The target is a transcriptional repressor from Clostridia, possibly just one domain of it.

Target sequence: MWSSEDMIQELRNRGKRITKQRKIMVDVIAAKRTGDFKEIYYEISKKDPAIGQATVYRMLLTLEEIGAIQRIQGYVVNDNYSCISA

Starting minibinder sequence: GPESRSYERLKRRTLRLALRLVKVARRKRGRPEDEDDDPEINRAANRFFDVLVELGDRYAERIGDYSNFDDWLSEEGERTIRRAERAL

A model of the two together, with the target as the first chain:
């Protein structure tokens, strides 16, 4: 199961800087485990109101691209820890 | 009807914000930094997404052909950006 630390490490492996905002988003997504876009955005915005909707959406796309989450009527953190090529 | 005119007005605003986003992104093409780290791109993207989400929220009955809101958001967002790209 992908932890917040696993997601952060894979983002680093793919050349992404881990900013404060990226850490907040990943921590919320990993802790929540499942939810649709609005639910995820709402929880993230409570932690940092400066994080906008497009910023959250692009993080979800990135996490989906690396295989950490998948979209099934929303997004879910995968139970099987494996990465997909960028 | 008046609801249809309001929907079309909001769609036009969504496209206008998509045009602005595309213009900003094109001006910054080829820069070494990630687009996600550029504050001007982020501002333009978030303004576009805020109105796109509002469009879907206020006119949910018009997106009923999609299986869910997230699917519509993805497809309508991409469609609007592609339309903006072609217009420029």
């Amino acid at each position: 199961m992908w932890s917040s630390e696993d997601m952060i490490q894979e983002l680093r492996n793919r050349g992404k800087r881990i900013t404060k905002q990226r850490k907040i988003m990943v921590d919320v997504i990993a802790a929540k485990r499942t939810g649709d876009f609005k639910e995820i955005y709402y929880e993230i915005s409570k932690k940092d109101p400066a994080i906008g909707q497009a910023t959250v959406y692009r993080m979800l796309l990135t996490l989906e691209e690396i295989g950490a989450i998948q979209r099934i009527q929303g997004y879910v953190v995968n139970d099987n820890y494996s990465c997909i090529s960028a | 009807g008046p609801e249809s005119r309001s929907y079309e007005r909001l769609k036009r605003r969504t496209l206008r914000l998509a045009l602005r986003l595309v213009k900003v992104a094109r001006r910054k093409r080829g820069r070494p930094e990630d687009e996600d780290d550029d504050p001007e791109i982020n501002r333009a993207a978030n303004r576009f997404f805020d109105v796109l989400v509002e469009l879907g929220d206020r006119y949910a009955e018009r997106i009923g052909d999609y299986s869910n809101f997230d699917d519509w958001l993805s497809e309508e967002g991409e469609r609007t950006i592609r339309r903006a790209e072609r217009a420029l």

All structures and binding effects here are computed estimates that experiments would have to confirm.

Does D57W strengthen the binder's hold on the target? No, predicted binding gets far weaker. D57, in the binder's second helix, forms a salt bridge with target K38. Tryptophan replaces that charge with a bulky ring, and either change could explain why the mutant has no reliable pose.

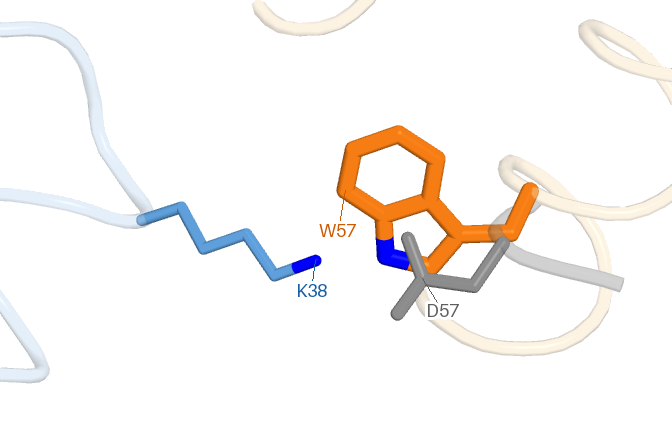
D57W near target K38, with the old side chain gray, the new one orange and target residues blue. Each close-up shows one of several predicted models, with close polar atoms joined by dashes; the text counts only contacts that most of the models share.

Is a colleague right that N46F+N68H+D71Y binds more poorly than the running best? Yes, far more poorly in the prediction. Binder N46, in helix 2, hydrogen-bonds to the target backbone from Q53 to T55, while D71, in helix 3, pairs with target R71. Loop residue N68 only grazes target Q73. The aromatic replacements cannot reproduce the backbone bonds or the salt bridge, and no clear complex emerges.

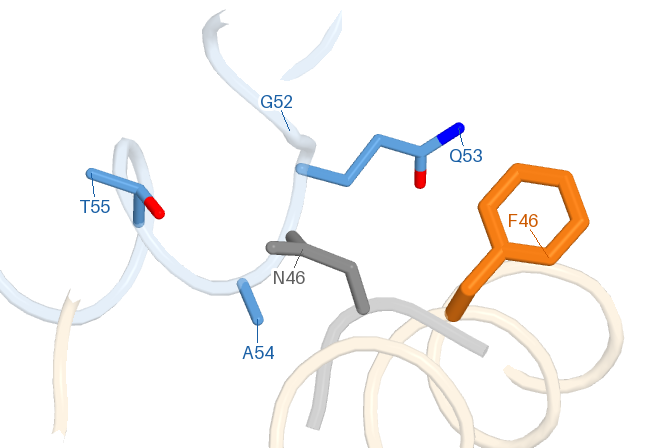
N46F beside target G52, Q53, A54 and T55.

How would you characterise the effect of N46K? Very unfavourable: predicted binding suffers and the pose becomes uncertain. Asparagine's short amide both donates and accepts hydrogen bonds. Lysine, like phenylalanine, probably fits poorly against the target backbone around A54, and it brings positive charge to an already basic surface.

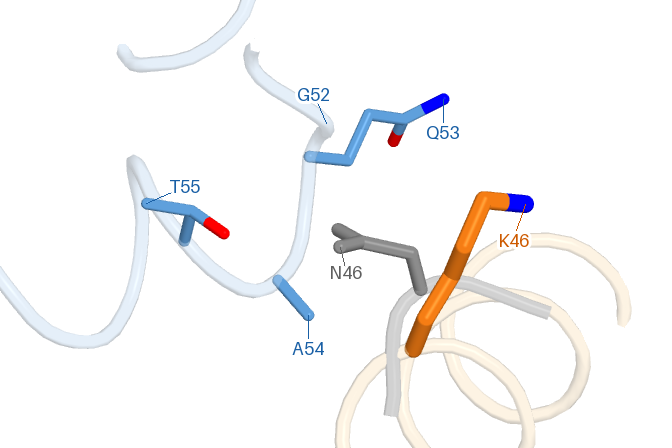
N46K beside target G52, Q53, A54 and T55.

In which direction does K23R+F49Y push binding? Sharply upward in the prediction, making this mutant the running best. In helix 2, F49 touches target F37, Q53, A54 and Y57, whereas Y49 lies against A54, Y57, R58 and L61. Binder A45 and N46 also gain contact with target R58, although binder D36 loses its salt bridge there. Position 23, in helix 1, makes no lasting contact either way, so the reseated ring is the likelier cause, though it is not tested alone.

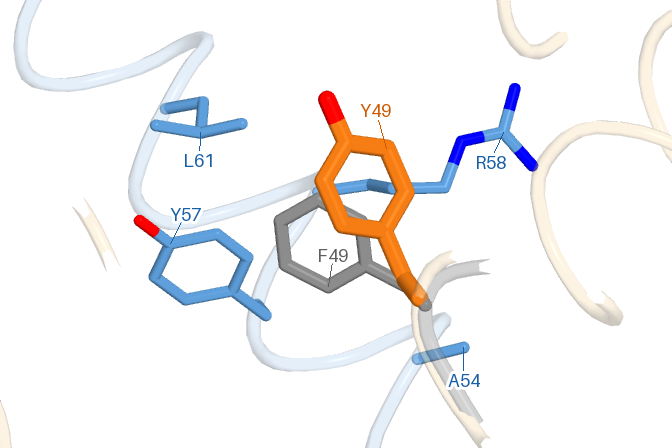
F49Y with target A54, Y57, R58 and L61, the old binder overlaid on the new pose.

Does Y49N+V53T+D70T tighten the binder's grip? No, it is predicted to be far weaker, with no dependable pose. The mutant removes the binder's Y49 ring, makes V53 polar where it meets target F37, and replaces D70, a helix 3 residue hydrogen-bonded to the F37 backbone. Any of these could matter.

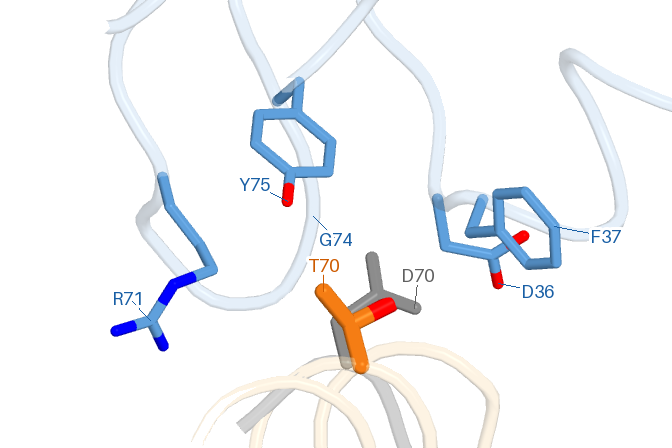
D70T overlaid on the earlier pose, near target D36, F37 and R71.

Is it true that E35Y+A45G+Y49M binds less well than the running best? Yes, modelled binding is much poorer. Binder M49 still reaches target A54 and Y57 but misses R58 and L61. G45 gives up alanine's contact with target R58 and may loosen helix 2, while loop position 35 stays out of steady contact. Reduced coverage of R58 is a plausible cause.

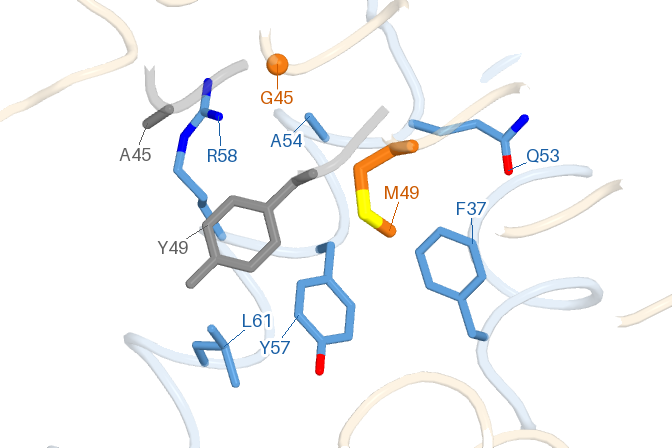
Y49M and A45G with target A54, Y57, R58 and L61.

What is the effect of D70I+S74R? Strongly unfavourable for predicted binding. Binder I70 touches target Y57 and R71 but cannot keep aspartate's bond to the F37 backbone. Also in helix 3, S74 hydrogen-bonds to target R71, whereas R74 puts a like charge beside it, which is probably repulsive. The pose shifts, and binder Y49 loses target L61.

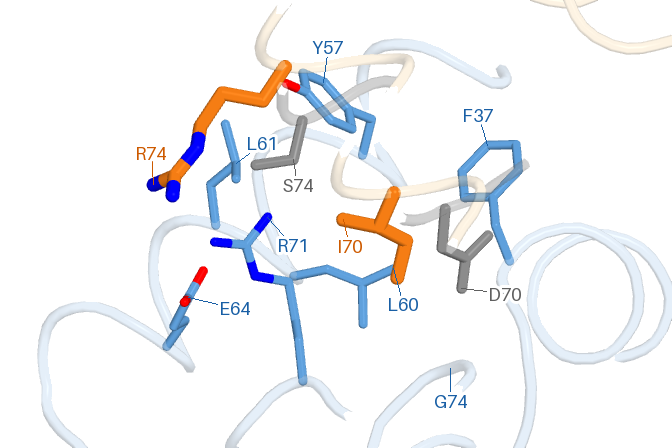
D70I and S74R with target F37, Y57, L61 and R71.

Which way does N42Y+D57E+D70Q move binding? Far downward in the prediction, leaving no trustworthy pose. Binder N42, in helix 2, trades an amide bonded to target R58 for a large ring. E57 and Q70 are longer than the aspartates that meet target K38 and F37, so reach may matter, but the three effects cannot be separated.

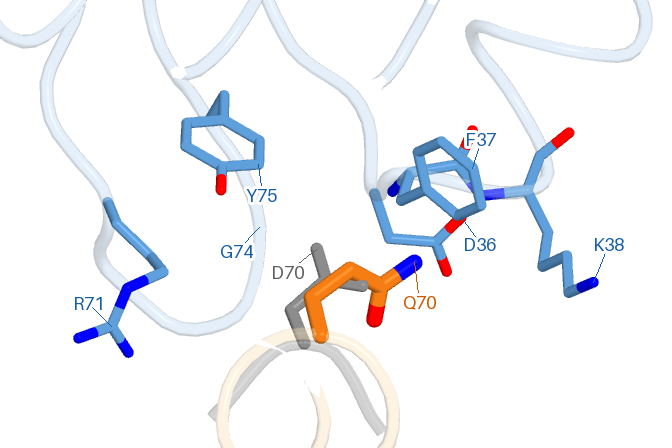
D70Q overlaid on the earlier pose, near target D36, F37 and K38.

Does D57P+L73K strengthen the interaction? No, computed binding is far weaker and the binder's placement is unclear. Proline removes the salt bridge to target K38 and tends to disrupt helices. In binder helix 3, lysine puts a charge where leucine rests against the target's F37 and Y57 rings, a likely mismatch.

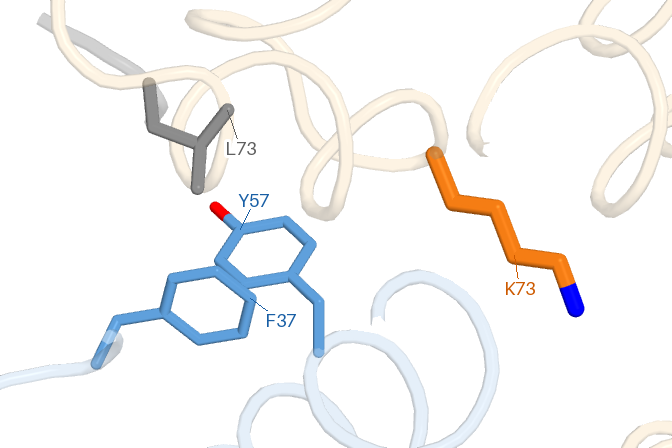
L73K overlaid on the earlier pose, beside target F37 and Y57.

Would you agree that E33G+D71N+L73F binds more poorly than the running best? Yes, by a wide predicted margin, and no convincing pose is found. Binder loop residue E33 has no steady contact to lose. N71 lacks the charge that pairs with target R71, and binder F73 may crowd target F37 and Y57.

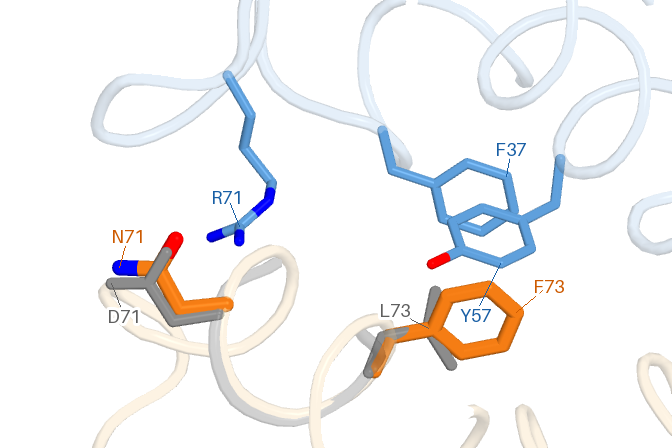
L73F and D71N overlaid on the earlier pose, with target F37, Y57 and R71.

How is the effect of D37W+A45Y+S74V best described? Very unfavourable: predicted binding suffers, with no settled pose. The binder loses loop residue D37's salt bridge to target R17 and S74's hydrogen bond to target R71. Tyrosine may also be too large for the space that binder A45 occupies against target R58.

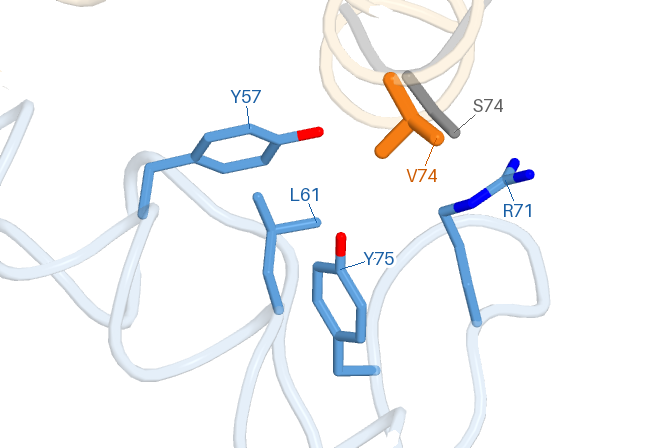
S74V overlaid on the earlier pose, near target Y57, L61 and R71.

In which direction does N42L+V53I+S74A push binding? Upward in the prediction, and all three substitutions join the running best. Binder I53 keeps valine's contact with target F37 and adds Q53. L42 only brushes target R58, which regains its salt bridge with binder D36. A74 loses the hydrogen bond to target R71 but stays against it, and its backbone bonds to target Y57. Better filling at position 53 may help, though no substitution is isolated.

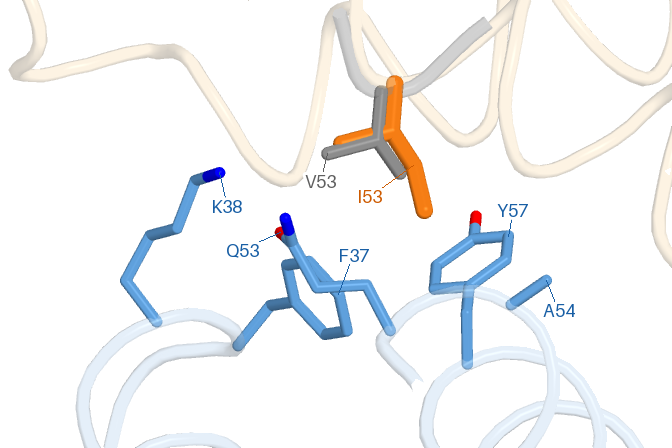
V53I with target F37, Q53 and Y57.

Does D71Q improve the binder's hold? No, predicted binding gets weaker. The salt bridge to target R71 becomes a neutral hydrogen bond, and binder D36 loses its pairing with target R58. This single substitution suggests that the charge at binder position 71 matters.

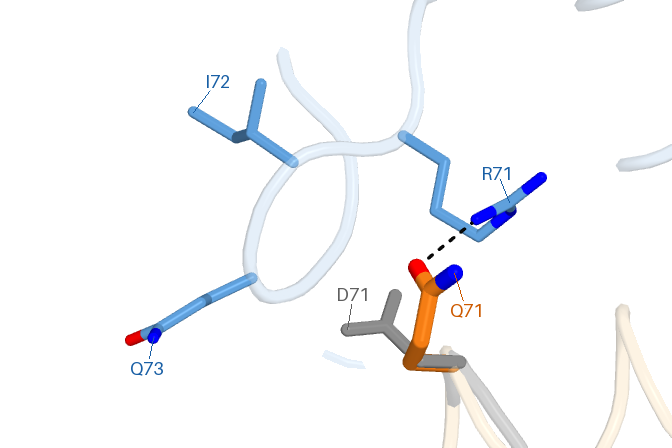
D71Q with target R71, I72 and Q73.

Is a colleague right that E33K binds more poorly than the running best? No, it is predicted to bind more strongly and becomes the running best. This binder loop position exchanges a contact with target G15 for a backbone hydrogen bond to K16. The loop may sit better, but the contacts do not explain why lysine suits such a basic neighbourhood.

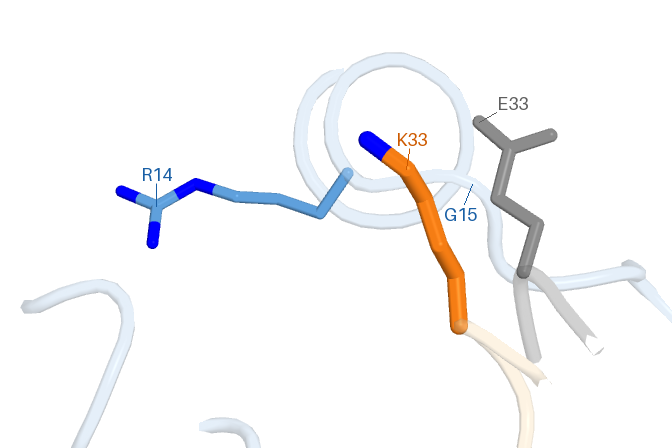
E33K near target R14 and G15.

How would you describe the effect of D70V? Unfavourable: predicted binding declines. Valine still touches target F37, as binder F69 now does too, but it loses the contact with target D36 and the hydrogen bond to the F37 backbone. Nonpolar contact apparently does not make up for them.

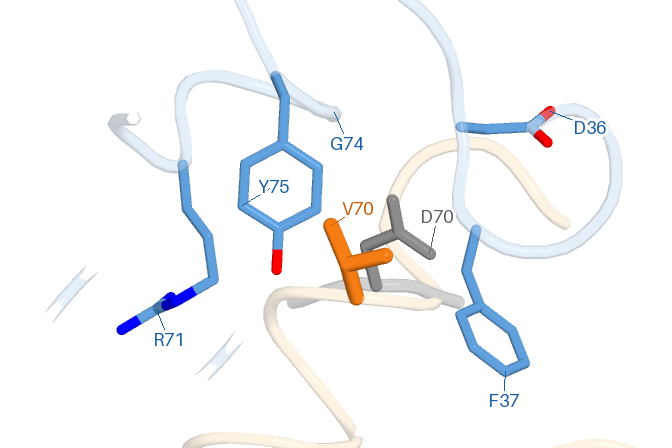
D70V with target D36, F37 and R71.

Where does D70A send binding? Steeply downward in the prediction. Alanine touches only target Y75, giving up both the hydrogen bond and the contact with F37 that valine retains, which may explain the larger drop.

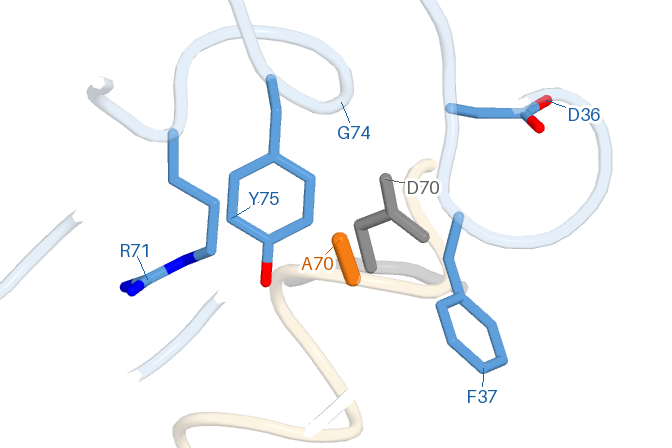
D70A with target D36, F37 and Y75.

Does L42F+D70L strengthen binding? No, it is predicted to get far weaker. Binder F42, like leucine, only skims target R58. L70 spreads over target F37, Y57, R71 and G74 but lacks the backbone hydrogen bond. As with valine and alanine, that absence is a likely cause, though F42 may contribute.

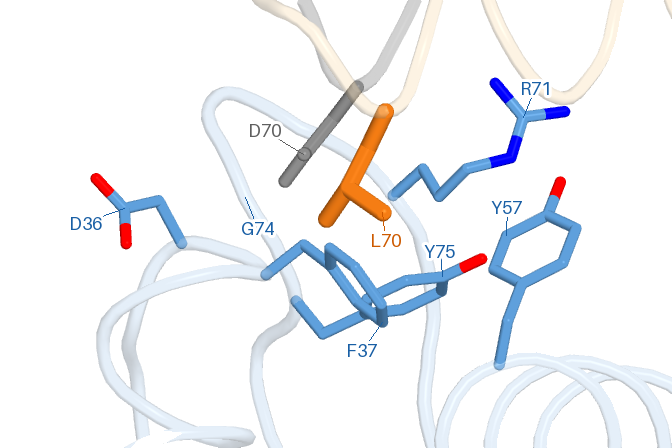
D70L with target F37, Y57, R71 and G74.

The best design overall carries K23R+E33K+N42L+F49Y+V53I+S74A. It has a confidently modelled interface and is predicted to bind far better than the starting design.

Final sequence: GPESRSYERLKRRTLRLALRLVRVARRKRGRPKDEDDDPEILRAANRFYDVLIELGDRYAERIGDYSNFDDWLAEEGERTIRRAERAL

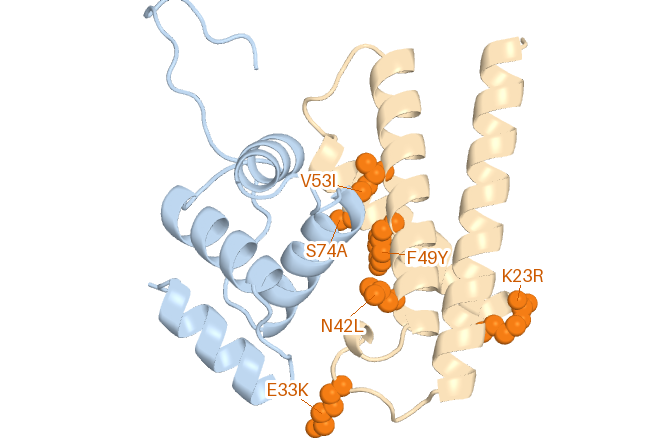
The final complex, with the target pale blue, the binder pale orange and side chains that differ from the start as orange spheres.

The predictions favour a binder with a nonpolar core contact surrounded by acidic groups. At the centre, they favour tyrosine at binder position 49 across target A54, Y57, R58 and L61, with I53 against target F37 and L73 against target Y57. Around it, binder D34 to D37 meet target R17, R22 and R58, binder D57 meets target K38, and binder D71 meets target R71. The adjoining binder position 33 does better with lysine than glutamate.

Short polar side chains are favoured at binder N46, which bonds to target R58, and at D70, which bonds to the target's F37 backbone. Alanine appears to suit binder positions 45 and 74, although that evidence comes from combined substitutions. The predictions argue against nonpolar residues at binder position 70, neutralising 57 or 71, and lysine at 46, and less directly against positive charge at 73 or 74.